The target was thiamine phosphate pyrophosphorylase from Acidomonas methanolica.

Target sequence: MSDPELYFVLPPSFDPVRHMSVLREALELGRPTALRLAVTEEAAARTQATALQHVLRAQDIALILTNLPALARQLDCDGVQLDATSPLLATARKALGEDRQLGIACPPTRDAAMSAGEAGADYIALPPEGADVVRWWGEMMELPTVADPLSTSAEARAMAGAGVDFLTLRIDCTAPDQMRAQIRDWADLRPGRPASARPA

Starting nanobody, numbered sequentially rather than by an antibody scheme: EVQLVESGGGLVQPGGSLRLSCAASGFTVSRNIMAWFRQAPGKEREFVAESYPDGNTFYGASVVGRFTMSRDDSKNTVYLQMNSLRAEDTAVYYCAALVYRPELGFVGYWGQGTLVTVSS

This is the structural model for those sequences.
Amino acid sequence: MSDPELYFVLPPSFDPVRHMSVLREALELGRPTALRLAVTEEAAARTQATALQHVLRAQDIALILTNLPALARQLDCDGVQLDATSPLLATARKALGEDRQLGIACPPTRDAAMSAGEAGADYIALPPEGADVVRWWGEMMELPTVADPLSTSAEARAMAGAGVDFLTLRIDCTAPDQMRAQIRDWADLRPGRPASARPA
Amino acid sequence: EVQLVESGGGLVQPGGSLRLSCAASGFTVSRNIMAWFRQAPGKEREFVAESYPDGNTFYGASVVGRFTMSRDDSKNTVYLQMNSLRAEDTAVYYCAALVYRPELGFVGYWGQGTLVTVSS
Repeated sequence: MSDPELYFVLPPSFDPVRHMSVLREALELGRPTALRLAVTEEAAARTQATALQHVLRAQDIALILTNLPALARQLDCDGVQLDATSPLLATARKALGEDRQLGIACPPTRDAAMSAGEAGADYIALPPEGADVVRWWGEMMELPTVADPLSTSAEARAMAGAGVDFLTLRIDCTAPDQMRAQIRDWADLRPGRPASARPA
Repeated sequence: EVQLVESGGGLVQPGGSLRLSCAASGFTVSRNIMAWFRQAPGKEREFVAESYPDGNTFYGASVVGRFTMSRDDSKNTVYLQMNSLRAEDTAVYYCAALVYRPELGFVGYWGQGTLVTVSS
């Protein structure tokens, strides 16, 4: 049994020129295995991804775009997350290629999760209402699960208790003190890690 | 045409200092992301330092406290001041730039590199 990994989500407002120092601190503190750009406007996503890619690759962090499979392929990002209802889903694998991750965010039902797997997902993302689906999925399937979106520590605890593989955390670099506290709270949900011991 | 030309590499004793320069042409250093990387023989390229237009600068864990990156906007040049050099700092040092290009985002450019050898 392994602890859940952290999965950062950057808001559309992230400005790589102004916010990179705070982001680098967040990456060191949280040690996420993945980071997703929430921005869906193509020019802004390109600006963020091209500014970040070298930092993320150097730390072995997967770069995931939202709703932009063709751009993810063009920029050699690690993957894309789509909503299960997205019209892009039917062509997403072709646009993305076979070697990149396709995440599918789906409603919190067993049928929706199964449909996402059948659509070729490499991971499924479930909201906190789907803790029972996460638990069931872990008994039956090998595809990873991502708790997304999460708004509170209580939601994160419930999804961790259900056995989710990744916990998402929205990283607001304009509020660095709040960001640090949230990263520490999420990191403390990893049961094998000391609650107070992380140096710098 | 974007060009980056490194200079200042050479042979230095352990504990010594060296200053590398990177002269840029074809873009304005003050408005773009500038970086230093290094590659020792048989190893992957390693991040050394990165400087942003807002003045923030970041260092790799192996060099923090010993290396300082700076900019001289009037000469369109960046520098890497390397102090307290160690044998493991021996590498080819590369200047790099992420230059914002409309419709492309940030595009990476690399210099040819300059060799730094720290004698044992």

All structures and outcomes here were computed, and none was checked by experiment.

## Design 1: N56T/L104F/F106Y

In the starting binder, N56 hydrogen-bonded to target S21, and L104 grazed target R46 and T50. F106 lay against target V17, T47, T50 and A51, with a backbone hydrogen bond to T50. With N56T/L104F/F106Y, the binder was predicted to bind far less tightly. It could not be placed reliably on the target, and no single mutation could be blamed. The starting design remained the parent.

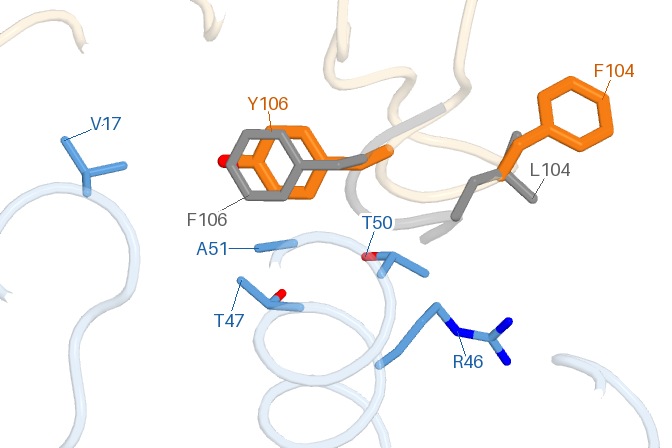
F106Y and L104F laid onto the parent's pose near target V17, R46, T47, T50 and A51, with old side chains gray, new ones orange and target residues blue. Throughout, dashed lines are the polar contacts of just the one model drawn; some don't hold up in repeat predictions, and the text doesn't count them.

## Design 2: E50S/D54Y/F58W

All three mutations fell in CDR2. E50 formed a salt bridge with target R24 and a hydrogen bond with target H54, D54 brushed target R18, and F58 rested on target S21 and R24. The variant was modelled as a much worse binder than the parent, with no dependable pose. Serine cannot form the salt bridge, but the two bulkier rings may also have contributed.

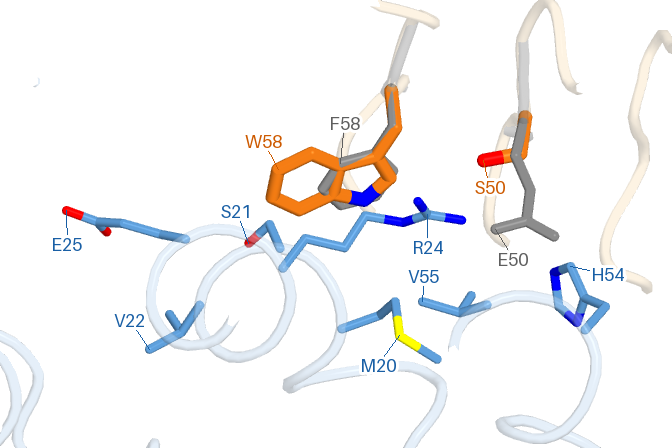
F58W and E50S laid onto the parent's pose, near target S21, R24 and H54.

## Design 3: P53W/F58L/L104F

Binder P53 sat against target V17, F58 covered target S21 and R24, and L104 lay at the edge of the interface. Once P53W/F58L/L104F was made, the predicted interaction was severely undermined. The binder's position became uncertain, perhaps because CDR2 lost both a shape-setting proline and a flat aromatic face.

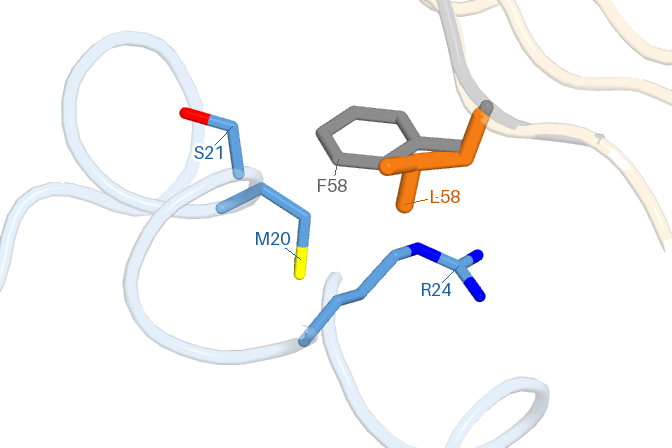
F58L laid onto the parent's pose, near target M20, S21 and R24.

## Design 4: P53I/D54M/Y100H

Besides the contact of P53 with target V17, these binder positions made only glancing contacts, D54 with target R18 and Y100 with target T47. The variant was expected to bind far less avidly than the parent. No clear binding mode emerged. As in design 3, the proline was gone, though its effect could not be separated from the others.

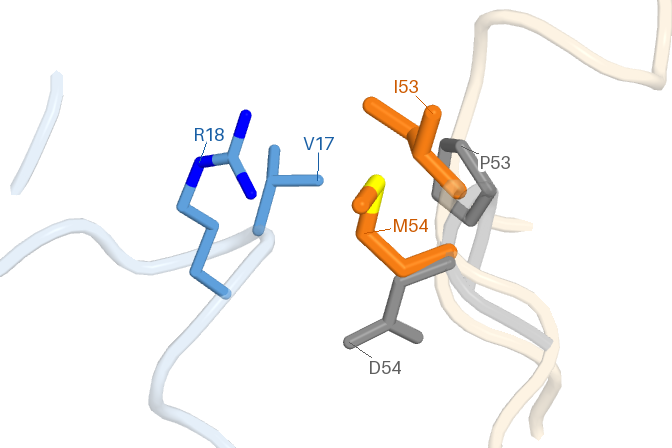
D54M and P53I laid onto the parent's pose, near target V17 and R18.

## Design 5: F106Y

This lone CDR3 mutation added a hydroxyl to the ring that lay against target V17, T47, T50 and A51. Judged against the parent, the variant's computed hold was looser. Its placement was unreliable, but a patch lined largely with methyl groups may suit a wholly nonpolar ring better.

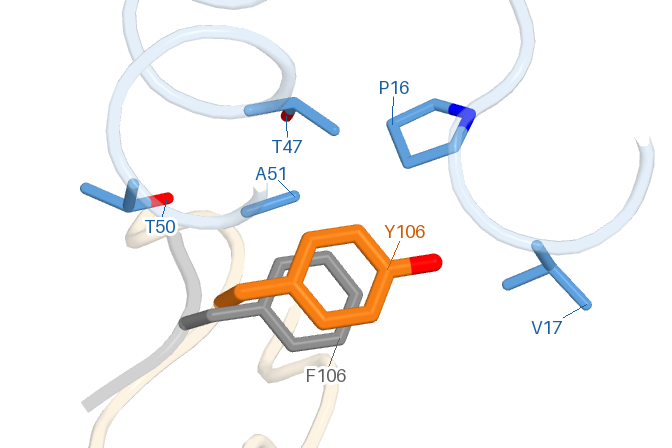
F106Y, with target P16, V17, T47, T50 and A51.

## Design 6: Y100L

Binder Y100, in CDR3, only skimmed target T47. For the Y100L variant, the interface was predicted to bind far better, and it became the parent. The leucine skimmed T47 too, so the local contacts did not explain the gain. Elsewhere, binder F47 met target R24 and F58 reached target E28, while N56 lost its hydrogen bond to target S21 and E50 stopped lying against target H54. The smaller side chain may have let the binder settle differently.

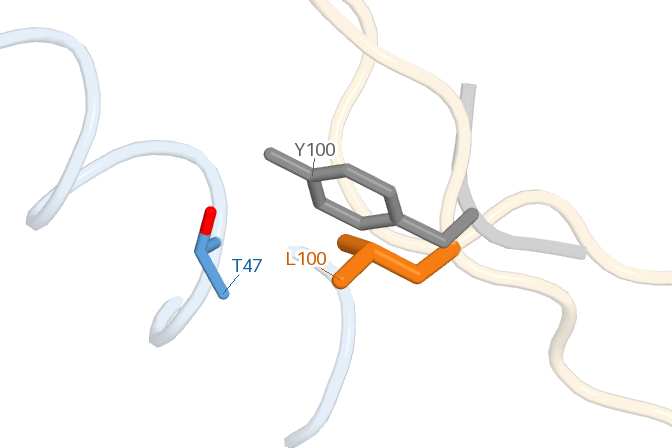
Y100L, with target T47.

## Design 7: F106L

In the new parent, F106 spanned target P16, T47, T50 and A51 and kept its backbone bond to T50. With F106L, the binder appeared in the prediction to bind much less tightly, and it had no trustworthy pose. Leucine is also nonpolar, so the patch probably needed the size and flat shape of the ring.

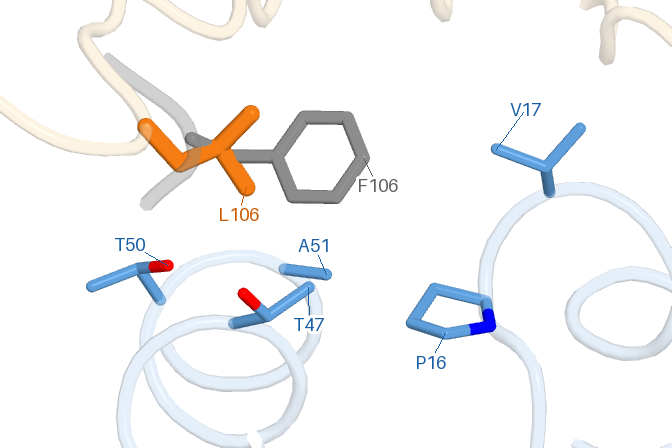
F106L laid onto the parent's pose, near target P16, V17, T47, T50 and A51.

## Design 8: D54T/F58Y/L98G

Binder D54 lightly touched target V17 and R18, F58 leaned on target R24 and E28, and L98 in CDR3 covered target A51. The modelled variant looked like a far worse binder than the parent. Its position was unresolved. Glycine removes a nonpolar contact and can loosen a loop, but the CDR2 mutations could equally have been responsible.

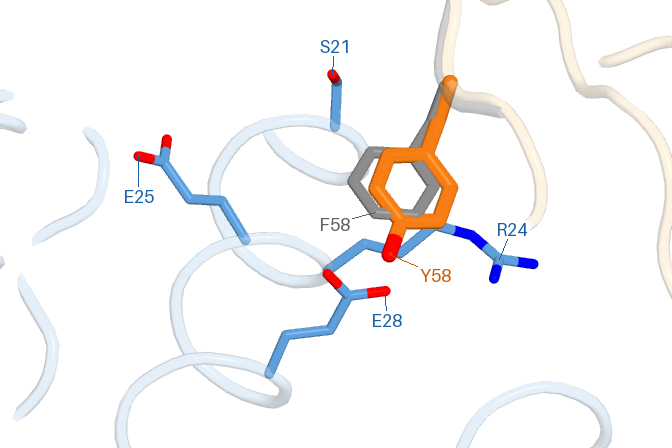
F58Y laid onto the parent's pose, near target S21, R24, E25 and E28.

## Design 9: F58L/L100M/G105N

Binder F58 lay on target R24 and E28, L100 grazed target T47, and G105 passed close to target R46, T47 and T50. Once these mutations were made, the computed interaction was greatly weakened, leaving no credible pose. Every replacement of F58 so far had accompanied a large loss, although always alongside other mutations.

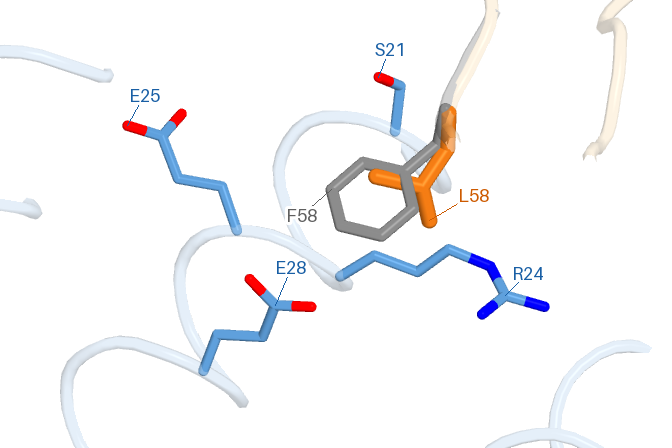
F58L laid onto the parent's pose, near target S21, R24, E25 and E28.

## Design 10: L104K/F106Y/G108E

In CDR3, L104 brushed target R46 and T50, F106 occupied its patch around target T47 and A51, and G108 had no consistent partner. The variant was predicted to bind less avidly than the parent. K104 and Y106 kept their predecessors' contacts, and E108 found no stable one. Binder D54 and N56 hydrogen-bonded to target S21, while the F47 and F58 contacts gained in design 6 disappeared. Tyrosine evidently could fit at 106, though design 5 suggested it carried a cost.

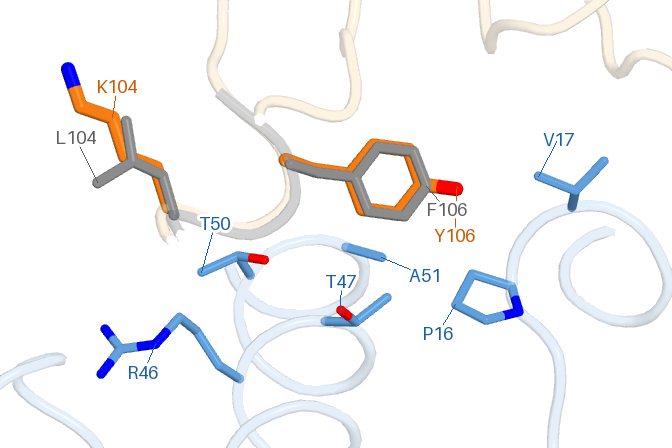
F106Y and L104K, with target P16, V17, R46, T47, T50 and A51.

## Design 11: E50D/L98T/G105Q

Binder E50 bonded to target R24 and H54, L98 covered target A51, and G105 skirted target R46, T47 and T50. Compared with the parent, the variant's modelled hold was looser. The pose shifted. D50 kept the salt bridge but lost the hydrogen bond to H54, T98 made only faint contacts, and Q105 settled against R46 and T50. Binder I33 and F37 gained contacts, while P53 left target V17 and Y52 lost a hydrogen bond to target R24. The shorter side chains at 50 and 98 may have reached the target less well.

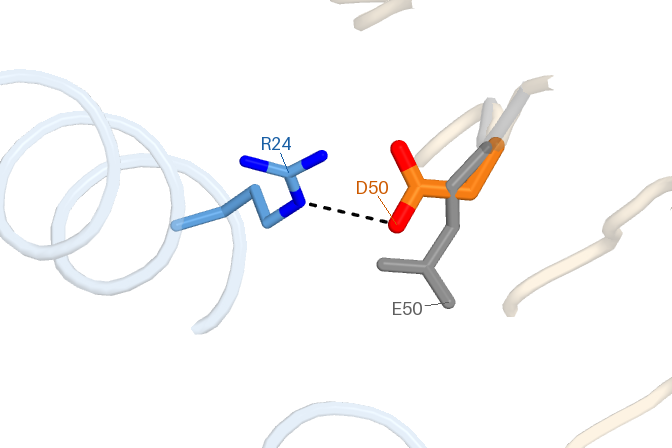
E50D with target R24, the parent laid onto the new pose.

## Design 12: E103G

Binder E103, in CDR3, made only slight contact with target R46. For the E103G variant, the interface was computed to bind worse. Glycine stayed near R46, N56 regained its bond to target S21, and binder F47 and F58 lost target R24 and E28, respectively. Losing a negative charge near an arginine, or loosening the loop, may have mattered in this parent, but the contacts gave no clear cause.

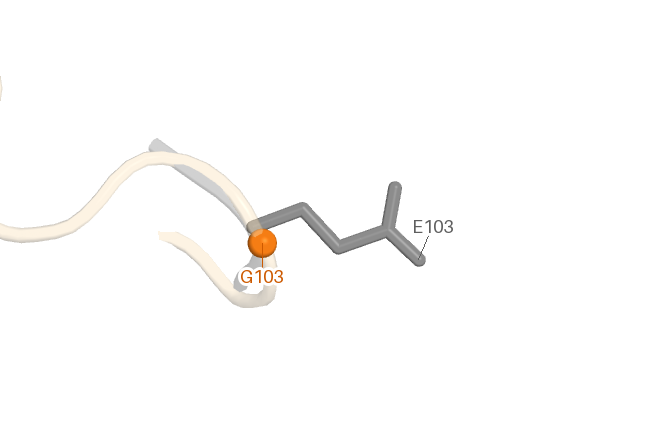
E103G, with no target residue close enough to be drawn.

## Design 13: I33M/Y52F/F106L

Binder I33 in CDR1 grazed target P16. Y52 lay against target M20 and S21 and hydrogen-bonded to R24, and F106 covered its usual patch. With I33M/Y52F/F106L, the binder was expected to bind far less tightly. No convincing pose was found. F106L alone had done as much in design 7, so this said little about the other two mutations.

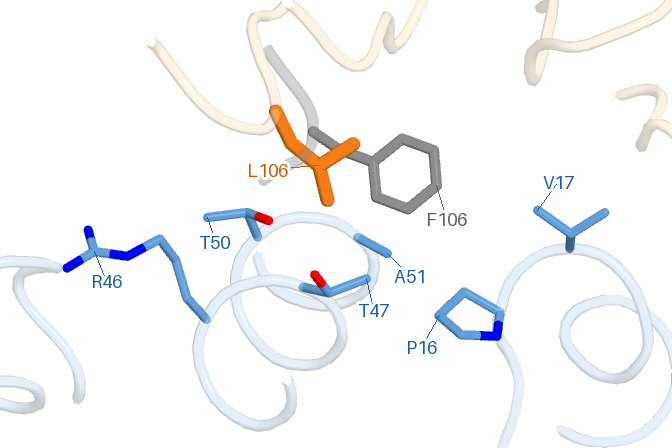
F106L laid onto the parent's pose, near target P16, V17, R46, T47, T50 and A51.

## Design 14: L104R

Binder L104 had only marginal contact with target R46 and T50. In the prediction, the L104R variant looked like neither a better nor a worse binder than the parent, which was retained. Arginine made the same marginal contacts. Tolerance of a positive charge near R46 suggested that this side chain faced mostly solvent.

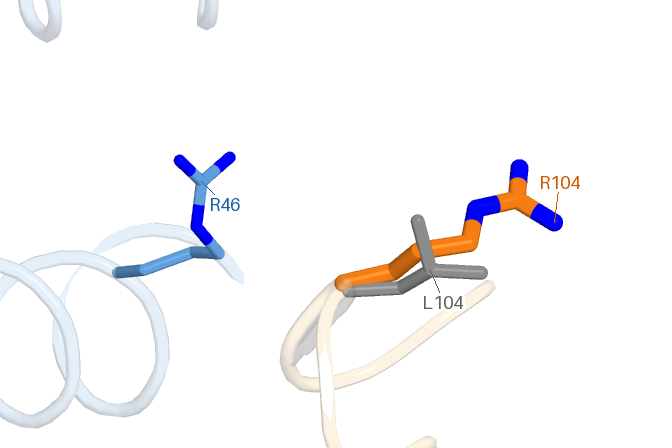
L104R, with target R46.

## Design 15: N56G/E103G/L104R

Binder N56 brushed target S21, while E103 and L104 sat loosely beside target R46. Once N56G/E103G/L104R was made, the predicted interaction was strengthened, and the variant became the parent. G56 hydrogen-bonded to S21 through its backbone, and positions 103 and 104 stayed peripheral. Binder E50, Y52 and D54 came to rest on target H54, R24 and R18, respectively, while the F47 and F58 contacts from design 6 were lost, as was that of Y52 with target S21.

Alone, E103G had been unfavorable and L104R neutral. That pointed to N56G, which may have let CDR2 approach more closely, but it was never tested alone and the three could have acted together.

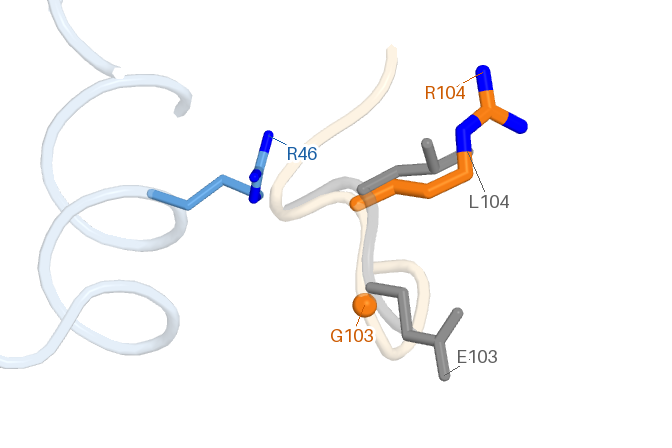
L104R and E103G, with target R46.

## Design 16: R31T/Y52F/G108E

Binder R31 in CDR1 and G108 in CDR3 had no lasting target contacts. Y52 lay against target M20 and R24 and hydrogen-bonded to R24. The variant was predicted to bind more avidly than the parent, and replaced it. F52 sat among target M20, A51 and V55, a nonpolar group suited to a ring without a hydroxyl. E108 hydrogen-bonded to target H54, unlike in design 10, and T31 still had no partner.

Binder I33 gained target A51, and framework F37 and F47 gained target H54. Binder E50 lost its salt bridge and hydrogen bond, and F106 left target P16. The new nonpolar contacts may have outweighed these losses, though no mutation could be credited individually.

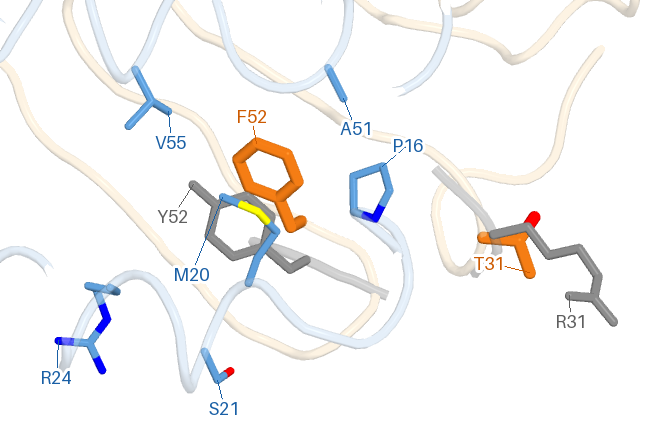
Y52F and R31T, with target P16, M20, S21, R24, A51 and V55.

## Design 17: G56Y

Binder G56 hydrogen-bonded to target S21 through its backbone. Judged against the parent, the G56Y variant's predicted hold was far looser. Tyrosine lay across target M20, S21 and R24, but the backbone bond was gone. Binder F58 moved from target M20 toward target A58 and Q59, F52 lost target A51, and E50 lost target V55. The bulky ring probably displaced CDR2 from its close fit.

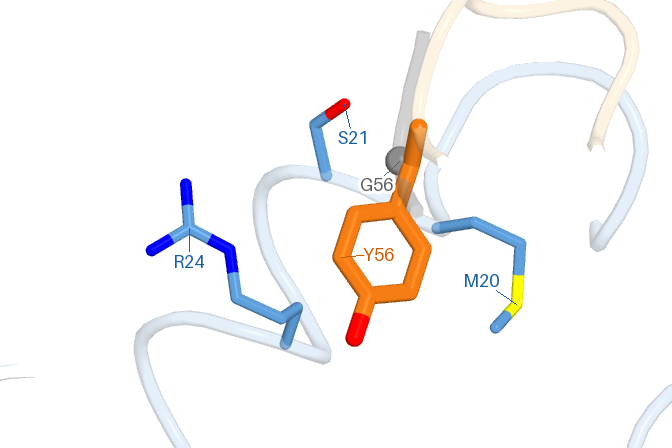
G56Y, with target M20, S21 and R24.

## Final design and what the target favors

Design 16 was the best overall, with a confidently modelled interface and far better predicted binding than the start. It carried R31T/Y52F/N56G/Y100L/E103G/L104R/G108E.

Final sequence: EVQLVESGGGLVQPGGSLRLSCAASGFTVSTNIMAWFRQAPGKEREFVAESFPDGGTFYGASVVGRFTMSRDDSKNTVYLQMNSLRAEDTAVYYCAALVLRPGRGFVEYWGQGTLVTVSS

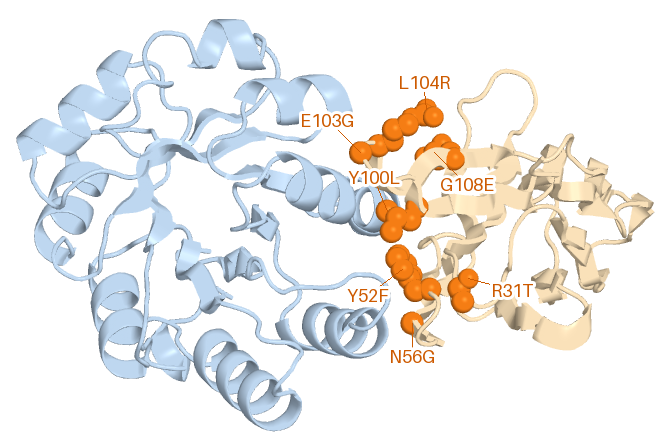
The whole final complex, with the target pale blue, the binder pale orange and the side chains that differ from the start as orange spheres.

The predictions favored nonpolar, largely aromatic cover for the target's helices. Binder F106, against target T47, T50 and A51, had the clearest support, since leucine and tyrosine both did worse. F52 and F58 covered target M20 and V55, and I33 met target A51. Binder F37, F47 and L98 surrounded target H54, with E108 supplying a hydrogen bond. The early salt bridge to target R24 appeared dispensable.

Around target V17 to S21, the predictions favored a compact CDR2, with P53 against V17, D54 hydrogen-bonding to S21 and the M20 backbone, and G56 bonding to S21 through its own backbone. Leucine was strongly preferred to tyrosine at binder position 100 despite little direct contact, while position 104 tolerated arginine.

The predictions argued most directly against replacing F106 or putting a bulky ring at 56. Changes to P53, D54, F58 and L98 also accompanied losses, but only in combinations, so the case for keeping each was less certain.